The target is a flavodoxin-like domain-containing protein from Ligilactobacillus.

Target sequence: MGKLVLYFSEFGNTESIAKRIAEKTGADICKIEPIEPYPENLQEVMEIGQNETDNETMRPIKQLEVDLSKYDKVILGMPTWWYHVPPCVESFLKNAALERITVFVTDSGIPINVDDEMKRISPNTYVESSEIIEFTPLVEPSRLVTPLEEIDVWIETL

Starting minibinder sequence: MTQKEAIEIVLEVFKKEIPEEELRELYERIEGKSNQEIAKIIRDQHNKADLKEDKKLVQALFFSI

The two are predicted to dock like this:
């Protein structure tokens, strides 16, 4: 049984959840990365991300370092960017032709609607389940709000 | 924080920083709407508003990392 955690994360909150899934399930793990990197400054990234989603700009991504055909369980993790799936993740979804995924989304107050976004981006992909994992707002050190026990219970279902 | 609580924070920012007539029009647009619909409306209002001190707070509620 092959499991893969695939994720996009620029500053680590989403990455920390992806790494916990891989650790507890034994899944392989792979990062989605833009060809053109985002800046290191969070405020600049938020401005760029807001602009890209408002203008429907697709951000090209690097070729994945894994062969998706080797896995029968794919867990896709992403942050919420300006009430949308991030441009890098949208690029992945539109090109991947996956039949099924499990999704988790991190948010800081206003998460995306996963079902609506997936129907828009990849309508032929079956979403087995989705999970919203909340952190504090990004105005000060961001911390996990969703109880770790609840996250672990959800991970057990994977 | 619930989505409803986050929306209320954004609305409090707007109460402080946008003209009263724009605020009245905003409240008319969100009346009776779901939280998901309101989130879209207030995000779009942020793009139109000239927010000063609390722009980063509004952005921070619509992004994760």
């Amino acid at each position: 049984m092959g499991k893969l955690v695939l994720y996009f994360s620029e500053f680590g909150n989403t990455e920390s959840i992806a790494k916990r899934i891989a650790e507890k399930t034994g899944a392989d793990i792979c990062k989605i990365e833009p060809i053109e990197p985002y800046p290191e400054n969070l405020q600049e990234v938020m401005e760029i991300g807001q602009n890209e989603t408002d203008n429907e700009t697709m951000r090209p991504i690097k070729q994945l370092e894994v062969d998706l055909s080797k896995y029968d369980k794919v867990i896709l993790g992403m942050p919420t960017w300006w009430y949308h799936v991030p441009p890098c993740v949208e690029s992945f979804l539109k090109n991947a032709a996956l039949e099924r995924i499990t999704v988790f989304v991190t948010d800081s107050g206003i998460p995306i609607n996963v079902d609506d976004e997936m129907k828009r981006i990849s309508p032929n992909t079956y979403v087995e389940s989705s999970e919203i994992i909340e952190f504090t707002p990004l105005v000060e050190p961001s911390r996990l709000v969703t109880p770790l026990e609840e996250i672990d219970v959800w991970i057990e279902t994977l | 924080m619930t989505q409803k609580e986050a929306i209320e924070i954004v609305l409090e920012v707007f109460k402080k920083e946008i003209p009263e007539e724009e605020l009245r029009e905003l409240y008319e647009r969100i009346e009776g709407k779901s939280n998901q619909e309101i989130a879209k409306i207030i995000r779009d209002q942020h793009n139109k508003a000239d927010l000063k001190e609390d722009k980063k707070l509004v952005q921070a509620l619509f992004f994760s990392i």

All structures and outcomes here come from computer modelling of the interface, not from experiment.

The first mutant combines H46F and I65F, and is predicted to bind more tightly than the starting design. In the binder's third helix, Phe46 keeps the histidine's contact with target Trp82 and adds Gln50. At the binder's C-terminus, Ile65 lay against target Phe11, Asn13 and Leu138, whereas Phe65 settles among Glu10, Phe11, Leu42, Met46, Trp81 and Val139. The ring probably fills this largely hydrophobic pocket better, though the effects of the two mutations cannot be separated. This mutant becomes the template, the design on which further mutations are made.

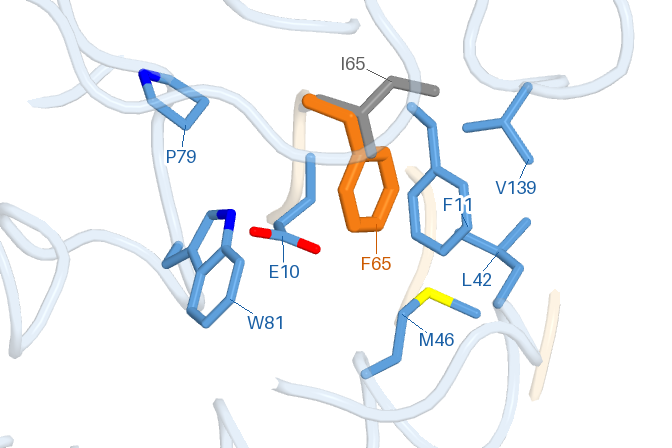
I65F near target Phe11, Leu42, Met46 and Trp81, with the old side chain in gray, the new one in orange and target residues in blue. Throughout, dashed lines are the polar contacts of just the one model drawn; the discussion ignores those that don't recur across predictions.

With F46Q and F65L, predicted affinity falls far below the template's. Gln46 only grazes target Gln50 and Trp82. Leu65 sits where the isoleucine did, against target Phe11, Asn13 and Leu138, giving up the pocket and the backbone hydrogen bonds to Ser9, Glu10 and Thr14. This suggests that hydrophobicity alone is not enough at position 65.

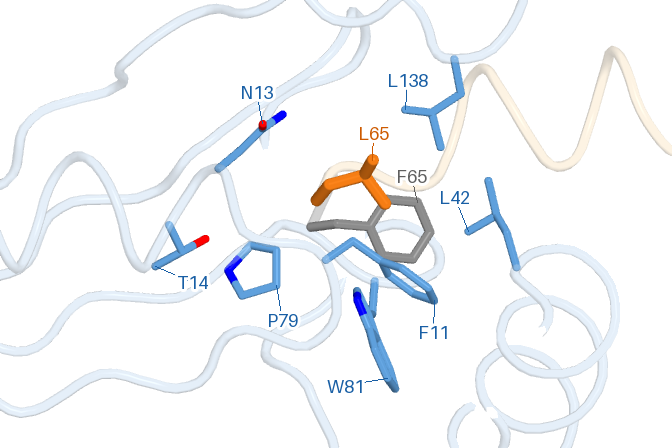
F65L with target Phe11, Asn13, Trp81 and Leu138.

The mutant carrying Q59E and F63Y ranks far worse. In the template, Gln59 hydrogen-bonds to target Gln43, Glu47 and Gln50, and Phe63 is enclosed by target Met46, Gly49, Gln50, Trp81 and Trp82. The mutant cannot be placed reliably, so its contacts are unknown. Plausibly, a negative charge is unwelcome beside target Glu47, or the added hydroxyl suits the enclosed site poorly.

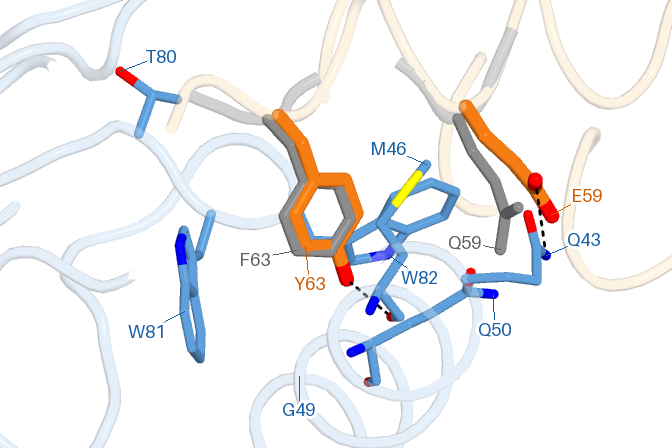
F63Y and Q59E among target Gln43, Met46, Gln50, Trp81 and Trp82.

N47I, A60L and F63Y together score far below the template. Ile47 trades hydrogen bonds with target Gln50 and Asp54 for contact with Trp82, and Leu60 rests on target Met46, Pro137 and Leu138. Tyr63 stays in its pocket and hydrogen-bonds to the target backbone, but the salt bridge from binder Lys55 to target Glu47 disappears. A second setback involving Tyr63 casts suspicion on it without isolating it.

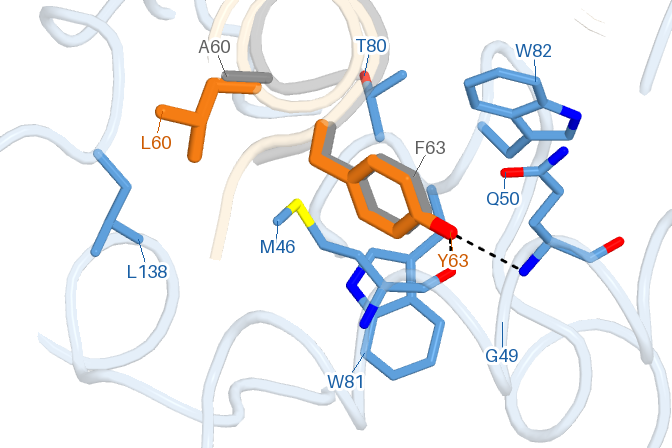
F63Y and A60L beside target Met46, Gln50, Trp81, Trp82 and Leu138.

Pairing S64L with F65T gives a mutant predicted to bind much more weakly, with no dependable bound structure. The template's Ser64 fits against target Pro79, Thr106 and Asp107 and hydrogen-bonds to Thr106. A leucine side chain cannot make that bond, and threonine is probably too small to replace the ring at position 65.

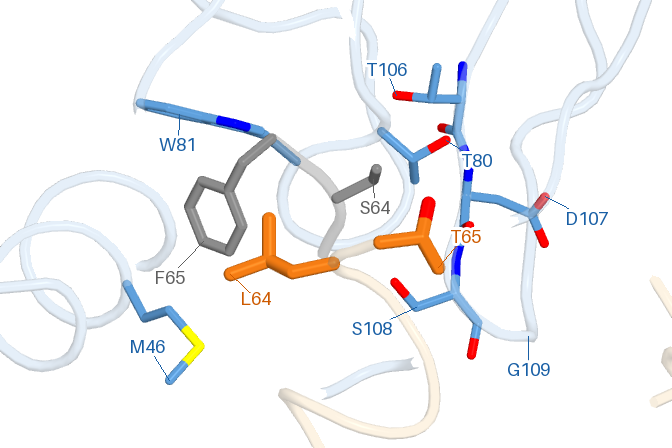
F65T and S64L, laid onto the template's pose, near target Thr80, Trp81, Thr106 and Asp107.

For Q3Y with F65D, predicted affinity falls. In the binder's first helix, Tyr3 touches target Ile110 where glutamine touched Pro111. Asp65 forms a web of hydrogen bonds along target Ser9 to Thr14, whose backbone amides and hydroxyls suit a carboxylate, but it leaves Leu42, Met46 and Trp81. Binder Gln36 also loses its bonds to target Tyr83. The new polar contacts apparently do not repay these losses.

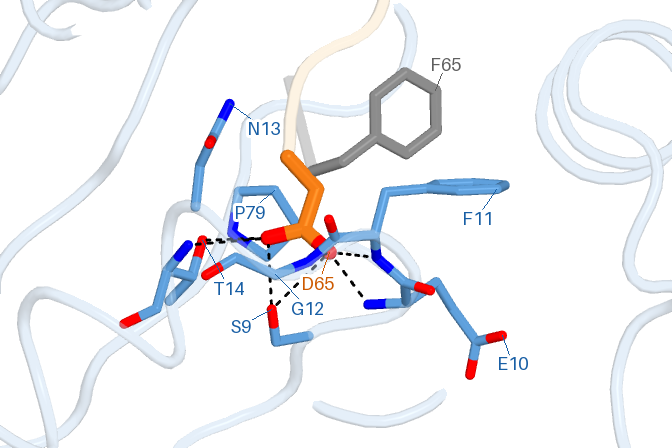
F65D beside the target segment from Ser9 to Thr14.

The triple mutant R43I, L61F and F63M ranks far below the template and yields no trustworthy complex. Arg43 had lain against target Trp82 and Tyr83, hydrogen-bonding to His84 and the Trp82 backbone, which an isoleucine side chain cannot do. Leu61 had made a backbone bond to target Ile110, which a bulkier residue might disturb, and Met63 lacks the ring that met the target's tryptophans. Any of these could be responsible.

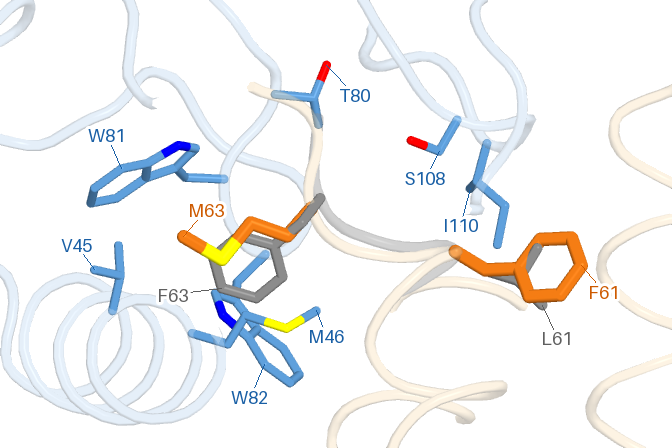
F63M and L61F with target Met46, Trp81, Trp82 and Ile110.

F46V and N47L leave predicted affinity about the same, and the template is kept. Both new side chains touch target Trp82, while the Phe46 contact with target Gln50 and the Asn47 bonds to target Gln50 and Asp54 are gone. Either those interactions matter little or the new packing offsets them. In hindsight, this hints that Phe65 contributed more than Phe46 to the first gain.

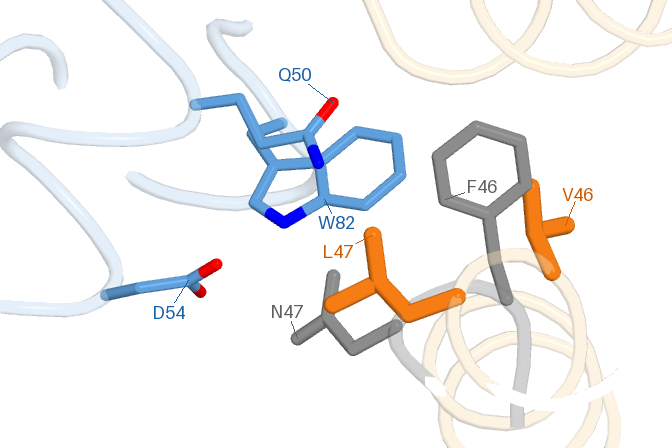
N47L and F46V next to target Gln50, Asp54 and Trp82.

When F62V and F63V are combined, the mutant is predicted to bind far more weakly, and its placement is uncertain. In the template, Phe62 lies on target Trp82, Tyr83 and Ile110, while Phe63 fills the neighbouring pocket. Short, branched valines would cover much less of this surface and might disturb the backbone hydrogen bonds that both positions make.

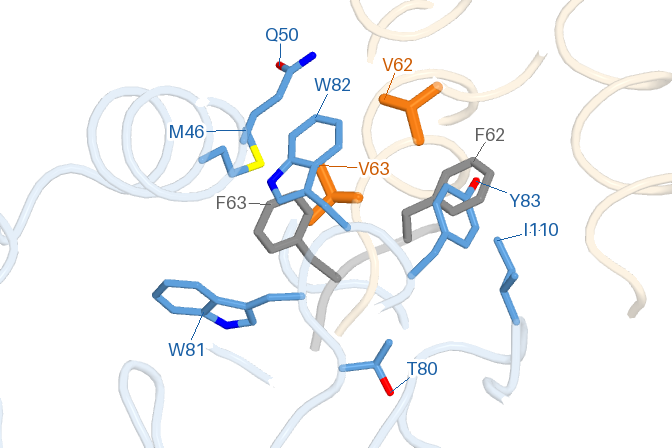
F63V and F62V among target Met46, Trp81, Trp82, Tyr83 and Ile110.

With Q3M and S64N, predicted affinity rises. Met3 keeps the contact with target Pro111 and adds Ile110. Asn64 preserves the serine's interactions and makes further hydrogen bonds to target Asn13, Ser108 and the backbone of Asp107. Its amide, both donor and acceptor, seems well matched to this polar site, although Met3 may share the credit. Both mutations enter the template.

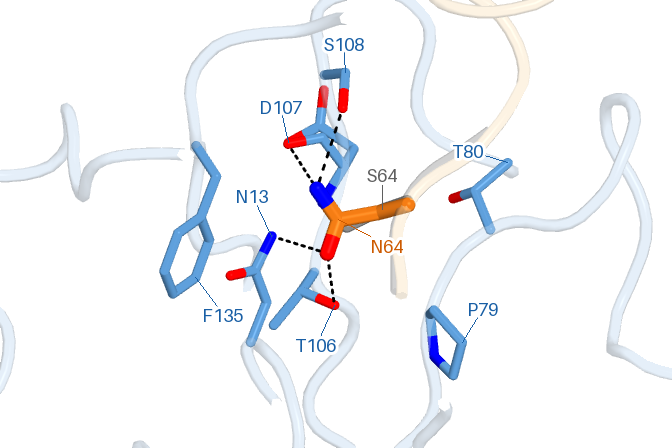
S64N surrounded by target Asn13, Thr80, Thr106, Asp107 and Ser108.

A mutant with A39M and F65Q scores far below this new template. Met39 adds target Ile110 to the alanine's contact with Tyr83. Gln65 remains near target Phe11 and Leu42 and hydrogen-bonds to Trp81, but loses Val45 and Met46. The backbone bond between binder Leu61 and target Ile110 also goes. Placing a polar amide in a hydrophobic pocket is one likely cost.

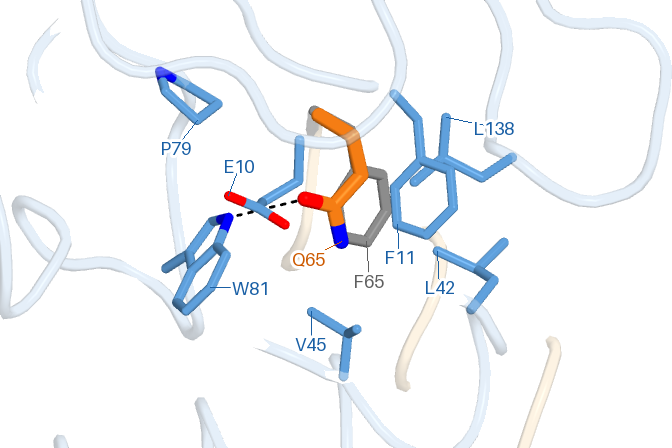
F65Q with target Phe11, Leu42, Val45, Trp81 and Leu138.

A6Q, Q36L and K55A together rank far worse, and no reliable binding mode emerges. Ala6 had sat against target Gly109 and Ile110, where glutamine may not fit. Leu36 cannot reproduce the side-chain hydrogen bond to target Tyr83, nor Ala55 the salt bridge to target Glu47. Which change matters most is unresolved.

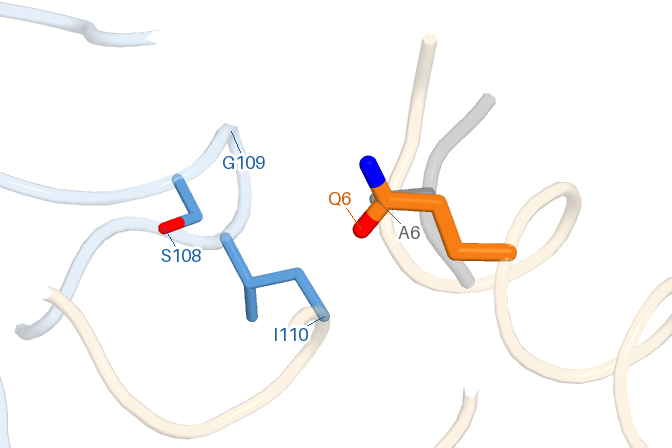
A6Q beside target Ser108, Gly109 and Ile110.

The K56I and Q59G mutant is predicted to bind more weakly. Ile56 retains the contact with target Gln43 and adds Val139. Gly59, however, loses the hydrogen bonds to target Gln43, Glu47 and Gln50 and hardly reaches Met46. That loss is a plausible cause, and glycine may also loosen the binder's fourth helix.

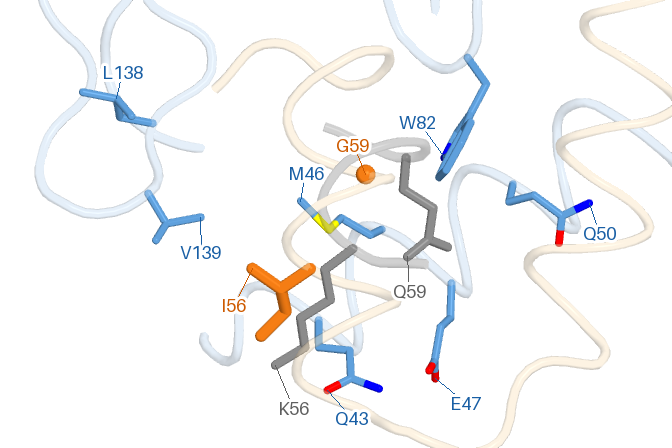
Q59G and K56I near target Gln43, Met46, Glu47, Gln50 and Val139.

After Q59N and L61A, predicted affinity falls steeply, and the complex cannot be modelled with confidence. Asn59 keeps an amide but may be too short to reach the glutamine's partners. Ala61 removes most of a side chain that rested on target Ile110 and Pro137, so lost packing could also contribute.

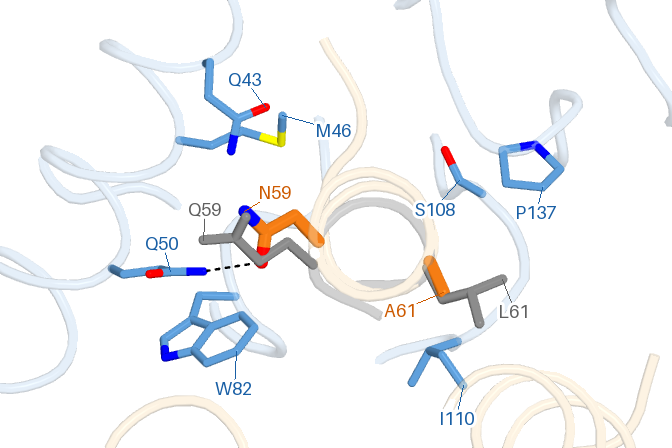
Q59N and L61A with target Gln43, Gln50, Ile110 and Pro137.

Combining Q36N, K56M and F62Y gives a mutant that scores above the template. Asn36 keeps the hydrogen bonds to target Tyr83 and adds contact with Asn113. Met56 leans on hydrophobic target Met46 where lysine touched Gln43. Tyr62 meets target Trp82, Tyr83 and Ile110 just as phenylalanine did, so the contacts reveal no benefit from its hydroxyl. The gain belongs to the set, and all three mutations are carried forward.

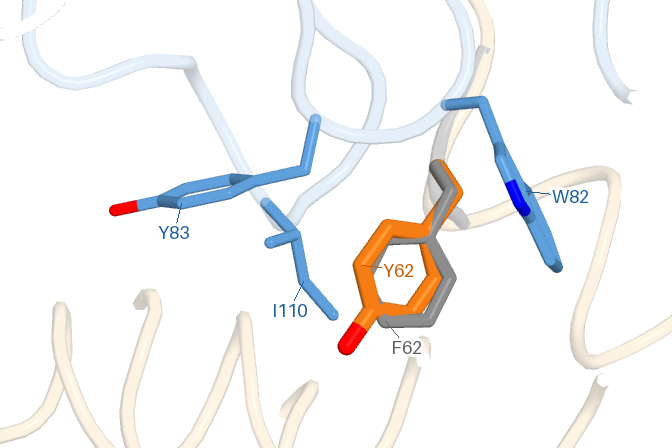
F62Y against target Trp82, Tyr83 and Ile110.

With K40M, K55A and F65L, the mutant ranks far below the updated template, and its position on the target is too uncertain to read contacts from. In the template, Lys40 rests on target Tyr83, Lys55 forms the salt bridge to target Glu47, and Phe65 sits among target Phe11, Leu42, Met46 and Trp81. Methionine might pack much as lysine does, but Ala55 has no charge and Leu65 no ring. K55A and F65L each appear in an earlier poorly ranked mutant, which makes them the likelier causes, though neither is tested alone.

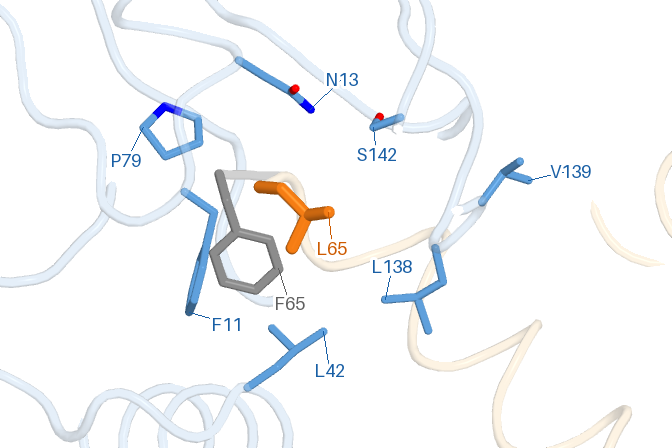
F65L near target Phe11, Asn13, Leu42, Pro79 and Leu138.

The template formed by adding Q36N, K56M and F62Y is the best design overall. It carries Q3M, Q36N, H46F, K56M, F62Y, S64N and I65F, has a confidently modelled interface, and is predicted to bind far more tightly than the start.

Final sequence: MTMKEAIEIVLEVFKKEIPEEELRELYERIEGKSNNEIAKIIRDQFNKADLKEDKMLVQALYFNF

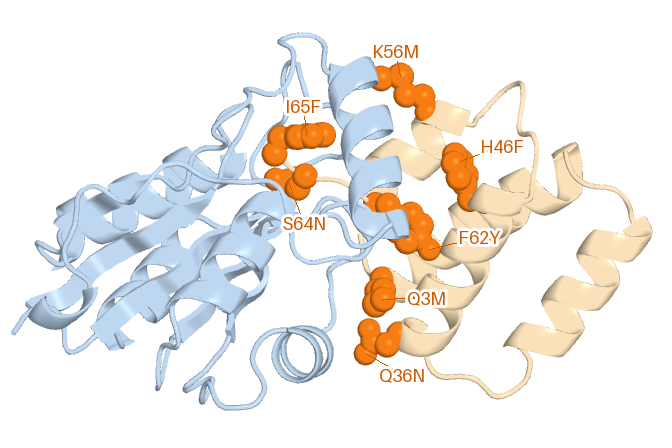
The whole final complex, with the target in pale blue, the binder in pale orange and side chains that differ from the start as orange spheres.

The predictions favor a binder anchored by residues 62 to 65, whose backbone hydrogen-bonds to the target's loops while the side chains occupy distinct sites. Position 62 suits phenylalanine or tyrosine, lying on target Trp82, Tyr83 and Ile110. Position 63 suits phenylalanine, between target Met46 and the tryptophans. Position 64 suits a compact polar residue, with asparagine reaching target Asn13, Thr106 and Ser108. Position 65 suits phenylalanine, among target Phe11, Leu42, Met46 and Trp81.

Around this anchor, the better-ranked designs keep binder Gln59 and Lys55 facing target Glu47, binder Arg43 on target Trp82, and an amide at binder position 36 for target Tyr83. They also retain Ala6 and Leu61 and accommodate methionine at positions 3 and 56, while positions 46 and 47 appear more permissive.

The predictions disfavor designs that lose the rings at 62, 63 or 65, carry tyrosine at 63 or leucine at 64, or shorten or charge Gln59. Extra hydrogen bonds do not rescue the mutants that replace Phe63 or Phe65. Because every mutant changes several residues at once, each of these preferences is an inference from the overall pattern.